Mutations in a nanobody designed against a SiaC family protein

The target was a SiaC family regulatory phosphoprotein domain-containing protein from Bacteroidales.

Target sequence, possibly one domain of the protein: MDKLFWEGTETTPQVLLDPESQKYEIKGRSFPEDPVEFYQPIFEWIDNNLPEIDHKIIMDMYIEYFNSSSNRMILLIMKKLEEHLMHGKDIHIKWNYDDEEVLGDGQMYSSLIKIPFELNEVSV

Starting nanobody, numbered sequentially like the target: QVQLQESGGGLVQPGGSLRLSCAASGSSVSDYVMGWYRQPPGKQREWVATINMNGRLFYADSVKGRFAISRDNAKNTVYLQMNDLKPEDTAVYYCNAASLDYSSWGQGTQVTVSS

Predicted starting complex, target first:
């Protein structure tokens, strides 16, 4: 099982997917110029690593701002996690928000997938 | 397009209860993420509760255990049952219907909690 990590930039979130520490985080701002290229390693990581994980996975997400193309990529990440949930993995999403728009996106995602959601208000 | 009309607001003493109604027309409430928001005097609007399209319920921490959102598809109406009301619950309460590309708001109903 591999660790995936890169630091956030002004336009891309920090990503930490680490089975050893049991931390699964995508946090920051998301409006990359090529969203498919940015998010593709996350899709590949999930498919290559989640089958070997036997502990509860809490995907901890805090995306302070994201554009519509990132919205689609985030939904695709959640749908890929849902495939693994349907095959018996224990997956939960923690959706952090600091305003109504981010809250609304999390509520909408929870309507489109079966993964258990927690909506968590973040103090600024 | 969906139109929303809130009702059920009023003056109530601390510890009291109210039930707000949000009647929808033009579309079914089950096609939207339905929510209640409130705007306290002199403050920004804040989220209260949500019922999503598949019936999941979400609440702001400040109202958990006291408020309950529900949906009646036959009446095309969403409710907010508010129990154990406190002065800080005083606000204009708004109903919201949202989808990926669309959002509609009601005109609001005043709730005043005062002794």
């Amino acid at each position: 099982m591999d660790k995936l990590f890169w630091e956030g930039t002004e336009t891309t979130p920090q990503v930490l997917l680490d089975p050893e520490s049991q931390k699964y985080e995508i946090k920051g701002r998301s409006f990359p110029e090529d969203p498919v290229e940015f998010y593709q390693p996350i899709f590949e990581w999930i498919d290559n690593n989640l089958p070997e994980i036997d502990h509860k996975i809490i995907m901890d997400m805090y995306i302070e701002y994201f554009n519509s193309s990132s919205n689609r990529m985030i939904l695709l990440i959640m749908k890929k996690l849902e495939e693994h949930l349907m095959h018996g993995k224990d997956i939960h999403i923690k959706w952090n928000y600091d305003d109504e728009e981010v809250l609304g996106d999390g509520q909408m995602y929870s309507s489109l997938i079966k993964i258990p959601f927690e909506l968590n208000e973040v103090s600024v | 397009q969906v139109q929303l009309q809130e009702s059920g607001g009023g003056l109530v003493q601390p510890g009291g209860s109210l039930r707000l109604s949000c009647a929808a027309s033009g579309s079914s409430v089950s096609d939207y993420v339905m929510g209640w928001y409130r705007q306290p005097p002199g403050k920004q609007r804040e989220w209260v509760a949500t019922i999503n399209m598949n019936g999941r319920l979400f609440y702001a921490d400040s109202v958990k255990g006291r408020f309950a959102i529900s949906r009646d598809n036959a009446k095309n109406t969403v409710y907010l049952q508010m129990n154990d009301l406190k002065p800080e619950d005083t606000a204009v309460y708004y109903c919201n219907a949202a989808s990926l590309d669309y959002s509609s708001w009601g005109q609001g109903t005043q709730v005043t909690v005062s002794s």

All structures and changes in binding described here were computed predictions, with no measurement to confirm them.

The first trial made the mutation V33A in CDR1, where the nanobody's Val33 rested against Met108 on a target helix. The calculation disfavored it. No reliable binding arrangement emerged for the variant. Alanine lacks the two methyl branches of valine, and their removal probably left the methionine less well covered.

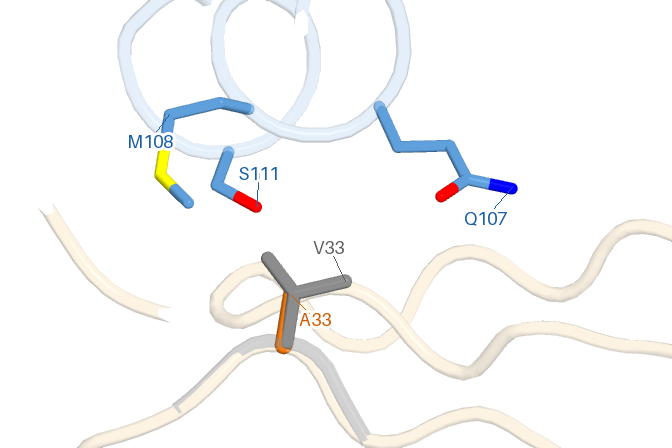
V33A overlaid on the earlier design's pose, with the old side chain in gray, the new one in orange, and target residues Gln107, Met108 and Ser111 in blue. In every panel, a dashed line is a polar contact in that particular model; some don't hold up in repeat predictions, and the text doesn't count them.

Trial 2 introduced S99P in CDR3, at a serine that only grazed the target's Met108. The variant underperformed in silico and could not be placed on the target with confidence. So faint a contact hardly explained the loss. Proline restricts the backbone and removes an amide hydrogen, which may have distorted the loop.

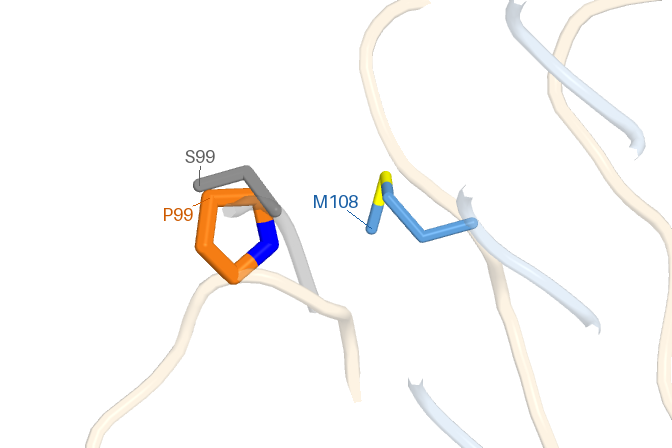
S99P overlaid on the earlier design's pose, near target Met108.

In trial 3, S28T changed a CDR1 serine that had no consistent contact with the target. The calculation rated it about level with the starting design, which remained the current lead. Thr28 also stayed clear of the target, so its extra methyl group presumably had little to act on. A contact appeared elsewhere, between the nanobody's Trp47 and the target's Leu119, without an evident benefit.

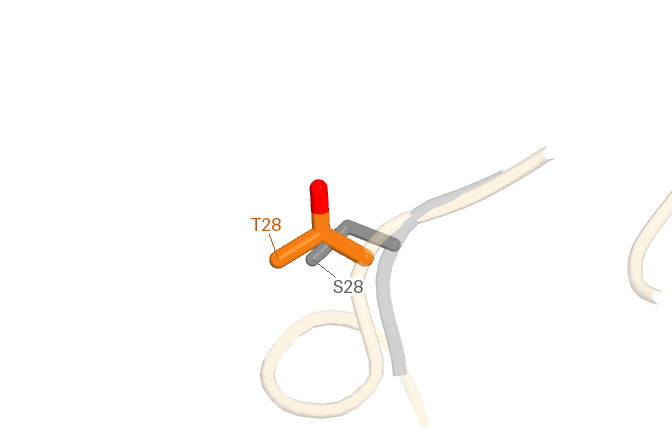
S28T, with no target residue near enough to be shown.

Trial 4 tested F58M in CDR2. The nanobody's Phe58 lay against the target's helical Ser110 and its strand residues Phe117 and Leu119. Methionine was inferior by the score, and the variant's position on the target was uncertain. Although hydrophobic, a flexible methionine chain probably could not replace the broad, rigid face of the ring.

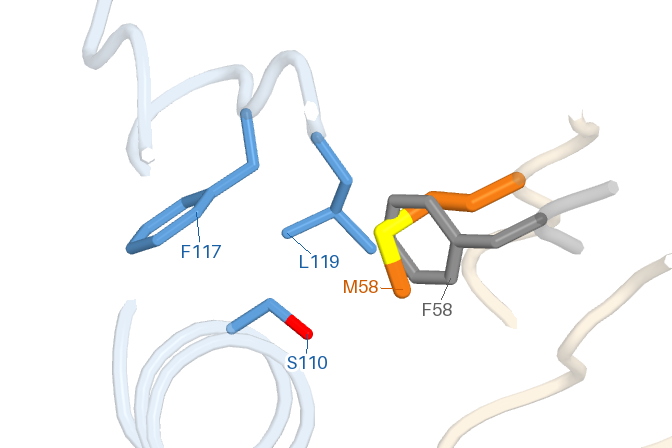
F58M beside target Ser110, Phe117 and Leu119.

In trial 5, N52Q lengthened a CDR2 asparagine that formed a hydrogen bond with the target's Ser110 and touched Ser111. The mutation was disfavored by the calculation, which gave no dependable model of the complex. Glutamine keeps the amide but carries it one carbon farther out, possibly overshooting the serine.

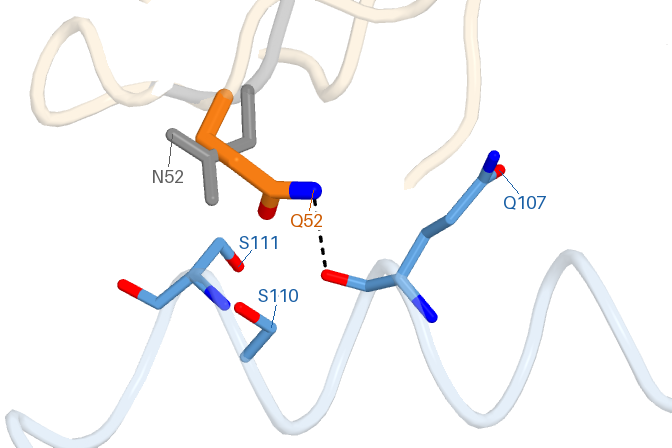
N52Q beside target Gln107, Ser110 and Ser111.

Trial 6 applied F58I to the ring that contacted the target's Ser110, Phe117 and Leu119. This variant underperformed the current lead in silico, and its binding mode was unresolved. Isoleucine is shorter than phenylalanine and branches close to the backbone, so it may have failed to span the three residues.

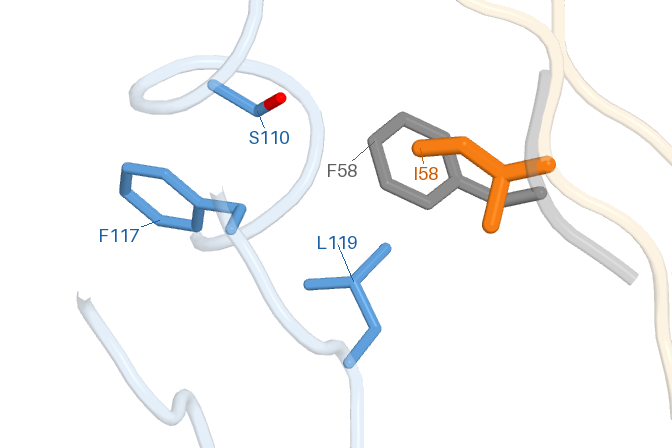
F58I beside target Ser110, Phe117 and Leu119.

Trial 7 replaced the same phenylalanine, in contact with the same three target residues, through F58L. By the score, leucine was inferior, and again no trustworthy complex was obtained. Leucine branches at the same carbon as phenylalanine, so the result suggested that greasy character and similar branching were insufficient without the full ring.

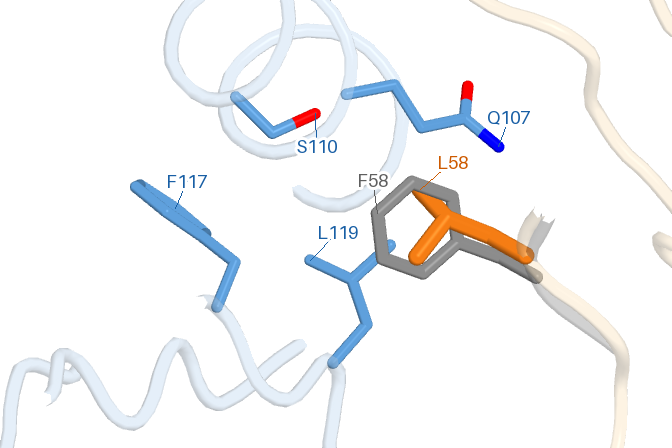
F58L beside target Gln107, Ser110, Phe117 and Leu119.

Trial 8 made T50Q in CDR2, where the nanobody's Thr50 sat against the target's Gln107 and shared a hydrogen bond with it. The calculation disfavored the change and left the nanobody's placement in doubt. Glutamine can form hydrogen bonds, but it was probably too long for a partner already within reach of threonine.

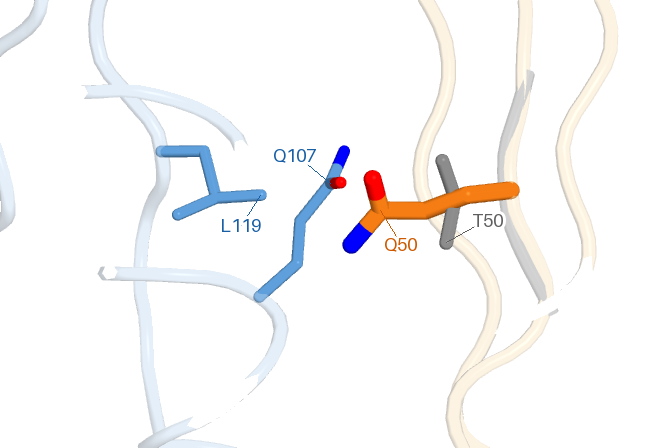
T50Q overlaid on the earlier design's pose, near target Gln107 and Leu119.

In trial 9, T50L exchanged that threonine, the partner of the target's Gln107, for a nonpolar residue. It underperformed in silico and yielded no convincing bound structure. Leucine adds bulk and has no hydroxyl for the hydrogen bond, and either difference could have accounted for the result.

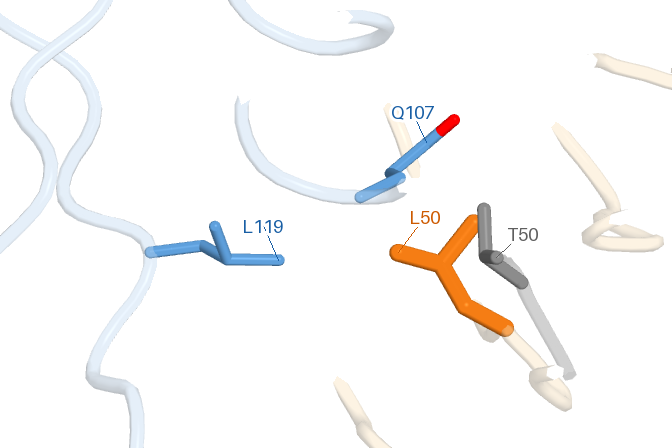
T50L beside target Gln107 and Leu119.

Trial 10 put a different ring at the position facing the target's Ser110, Phe117 and Leu119, with F58H. The variant was inferior by the score, and its contacts could not be assigned reliably. Histidine is flat and aromatic, but smaller and more polar than phenylalanine. Together, the substitutions at this position suggested that the patch preferred a ring that was both sizable and hydrophobic.

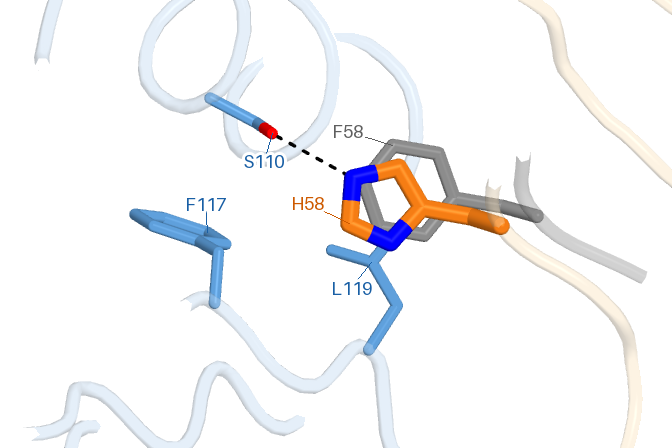
F58H beside target Ser110, Phe117 and Leu119.

Trial 11 introduced R56Y in CDR2. The nanobody's Arg56 formed hydrogen bonds with the target backbone at Ser110, Lys114 and Ile115. The mutation was favored by the calculation, and the variant became the current lead. Tyr56 merely brushed the target's Lys114, but other nanobody residues gained contacts. Asn52 bonded to the backbone of target Ser110, Asn54 bonded to that of Ser111, and Trp47 met Leu119. The benefit may therefore have been indirect, with removal of the arginine letting CDR2 settle more closely on the helix.

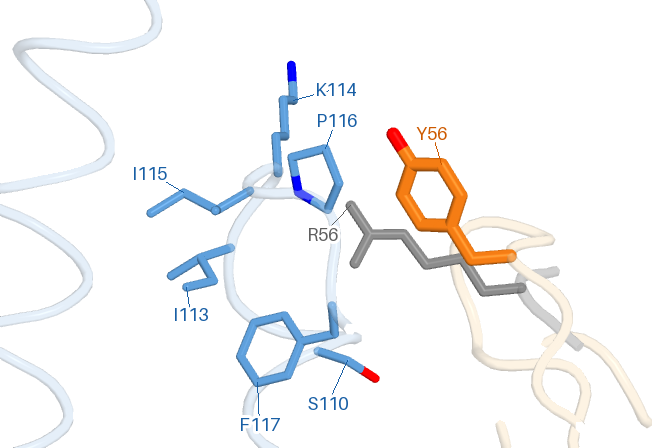
R56Y beside target Ser110, Ile113, Lys114, Ile115, Pro116 and Phe117.

In trial 12, A98Y was added to the Tyr56 design, at a CDR3 alanine that made only marginal contact with the target's Met108. The calculation strongly disfavored it and found no credible binding arrangement. In this version of the nanobody, the much larger side chain apparently could not be accommodated against the helix.

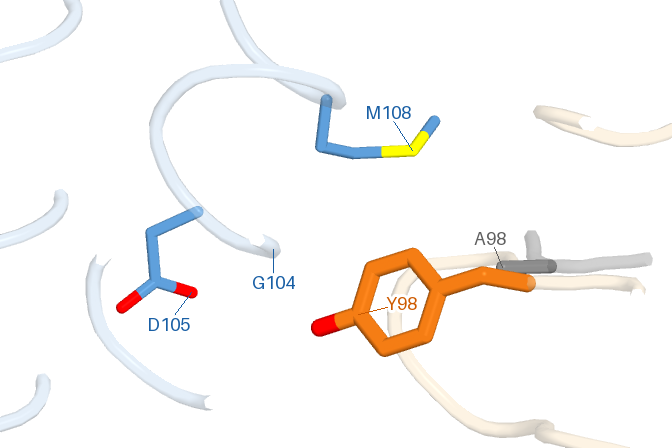
A98Y beside target Gly104, Asp105 and Met108.

Trial 13 tested L100W in CDR3, where the nanobody's Leu100 touched only the target's Met108. The variant outperformed the current lead in silico and replaced it. Trp100 kept the methionine contact and also reached the target's Tyr109 and Leu112. Its broad indole ring probably covered more of this hydrophobic helical surface than leucine could.

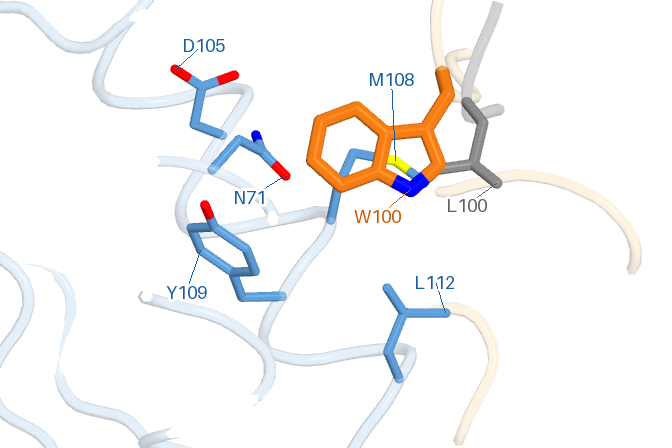
L100W beside target Asn71, Asp105, Met108, Tyr109 and Leu112.

Trial 14 repeated N52Q in the design carrying Tyr56 and Trp100. Here the nanobody's Asn52 bonded to both the side chain and the backbone of the target's Ser110, and rested on Ser111. The variant was far inferior by the score, with no well-defined complex. As in trial 5, the longer amide seemed a poor geometric match, and there was now an additional hydrogen bond to lose.

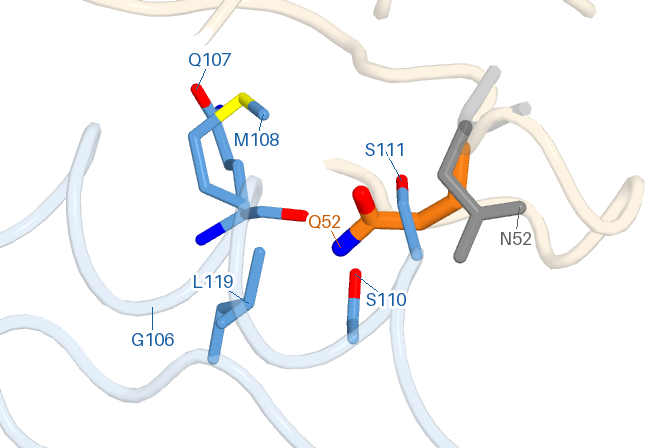
N52Q overlaid on the earlier design's pose, near target Gln107, Ser110 and Ser111.

In trial 15, N52K replaced the same asparagine, bonded to the target's Ser110 and touching Ser111, with a positively charged residue. It underperformed by a wide margin in silico, and its placement was unreliable. Lysine is longer and its side chain can only donate hydrogen bonds. Both replacements pointed to a closely fitted site suited to a short, neutral amide.

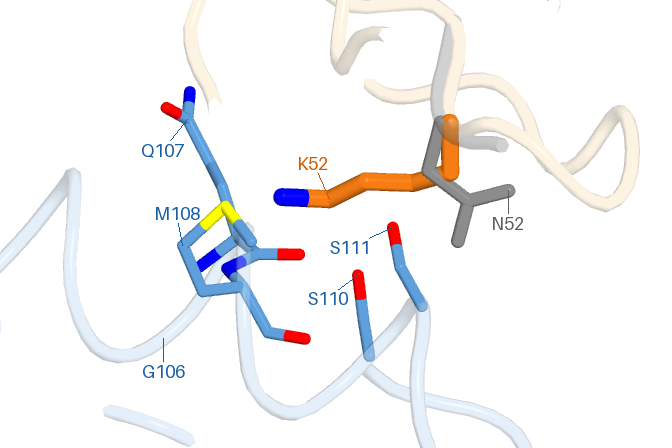
N52K overlaid on the earlier design's pose, near target Gln107, Ser110 and Ser111.

Trial 16 made T50S, at the threonine that lay against the target's Gln107 and formed a hydrogen bond with it. Serine was superior by the score and was carried into the current lead. Ser50 retained the hydrogen bond without the accompanying packing, and the nanobody's Val33 lost its contact with target Met108. These losses did not themselves explain the gain. Given the results for glutamine and leucine, one plausible reading was that space was tight and a smaller side chain eased the fit while preserving the hydroxyl.

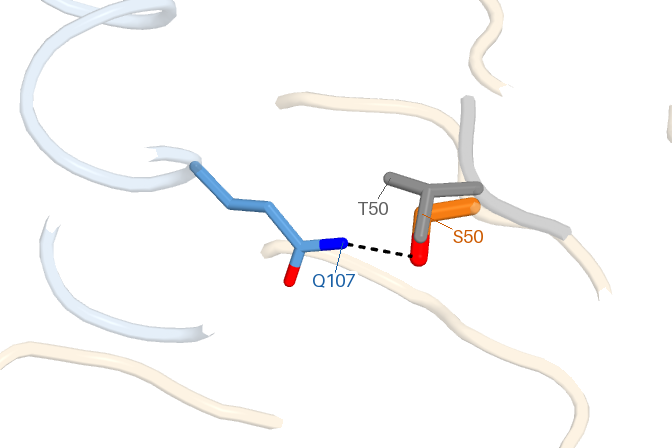
T50S beside target Gln107.

Trial 17 applied A98Y to the design now carrying Ser50, Tyr56 and Trp100, in which Ala98 still only skimmed the target's Met108. The calculation favored the mutation, and this variant took over as the current lead. Tyr98 lay along the target's Gly104, Asp105 and Met108, and formed hydrogen bonds with Asp105 and the backbone of Glu101. Glycine's lack of a side chain likely left room for the ring, while the hydroxyl suited the polar groups nearby.

The nanobody's Val33 also regained contact with target Met108, and Ser99 came to rest against it, although the nanobody's Asp101 approached the like-charged Glu101 of the target. The reversal from trial 12 indicated that the tyrosine's value depended on its surroundings. Both L100W and T50S had been added in the interval, so this comparison could not credit either alone.

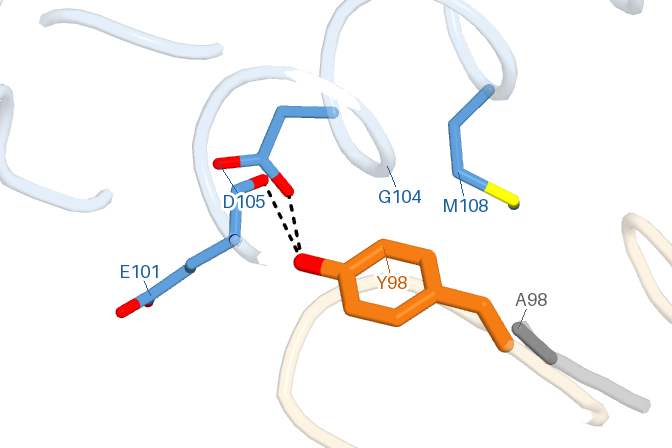
A98Y beside target Glu101, Gly104, Asp105 and Met108.

In trial 18, W100L restored the original leucine in place of a tryptophan that by then contacted the target's Asn71, Asp105, Met108 and Tyr109. The variant was markedly inferior by the score, and Trp100 was retained. Leu100 reached only Met108. The nanobody's Tyr98 lost its bond to the backbone of target Glu101 and its packing against Asp105, and Phe58 lost contact with target Ser110. The tryptophan thus appeared both to cover target surface and to help hold Tyr98 in position.

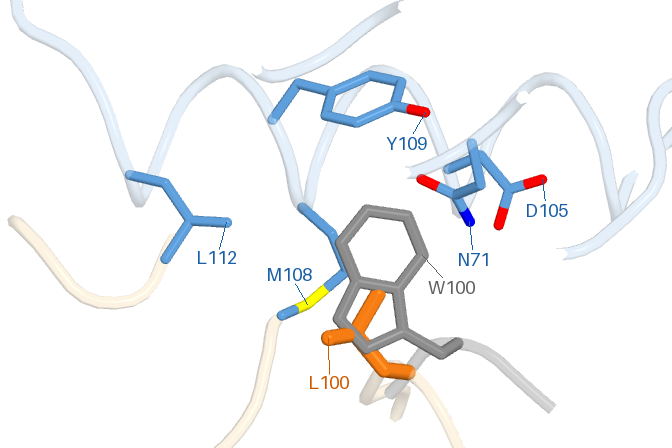
W100L beside target Asn71, Asp105, Met108, Tyr109 and Leu112.

The best design overall came from trial 17 and combined T50S, R56Y, A98Y and L100W. It far outperformed the starting nanobody in silico, and its interface was predicted with confidence.

Final nanobody sequence: QVQLQESGGGLVQPGGSLRLSCAASGSSVSDYVMGWYRQPPGKQREWVASINMNGYLFYADSVKGRFAISRDNAKNTVYLQMNDLKPEDTAVYYCNAYSWDYSSWGQGTQVTVSS

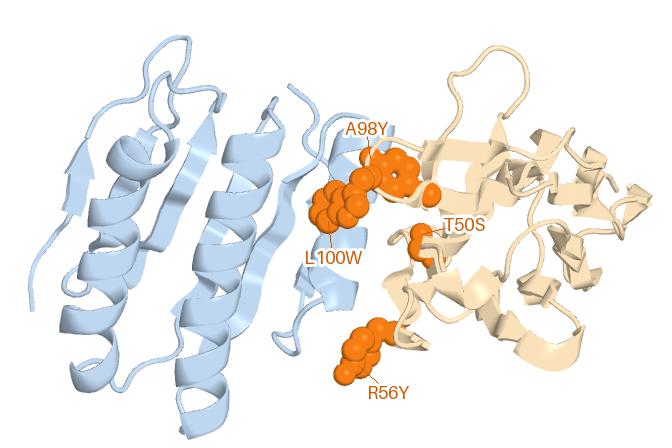
The whole final complex, with the target in pale blue, the nanobody in pale orange and the side chains that differ from the start as orange spheres.

Taken together, the predictions favored a binder that covered the target's helical surface from Glu100 to Leu112 and extended to the strand residues Phe117 and Leu119. Target Met108 was central, surrounded by the nanobody's Val33, Met53, Tyr98, Ser99 and Trp100. Large aromatic side chains were preferred at three nanobody positions: phenylalanine at 58 for the strand patch, tryptophan at 100 for the surface around Met108 and Tyr109, and tyrosine at 98 over Gly104, the last only once Ser50 and Trp100 were present.

The polar sites favored short hydrogen-bonding side chains, with the nanobody's Ser50 facing target Gln107 and Asn52 facing Ser110. Tyrosine was preferred to arginine at nanobody position 56, despite making less direct contact. In the framework, Arg45 formed a salt bridge with target Glu100, and Tyr37, Trp47 and Trp105 supplied further packing, though none of these was varied. The predictions argued against longer side chains at nanobody positions 50 and 52, aliphatic or polar substitutes for Phe58, smaller residues in place of Val33 or Trp100, and proline at position 99.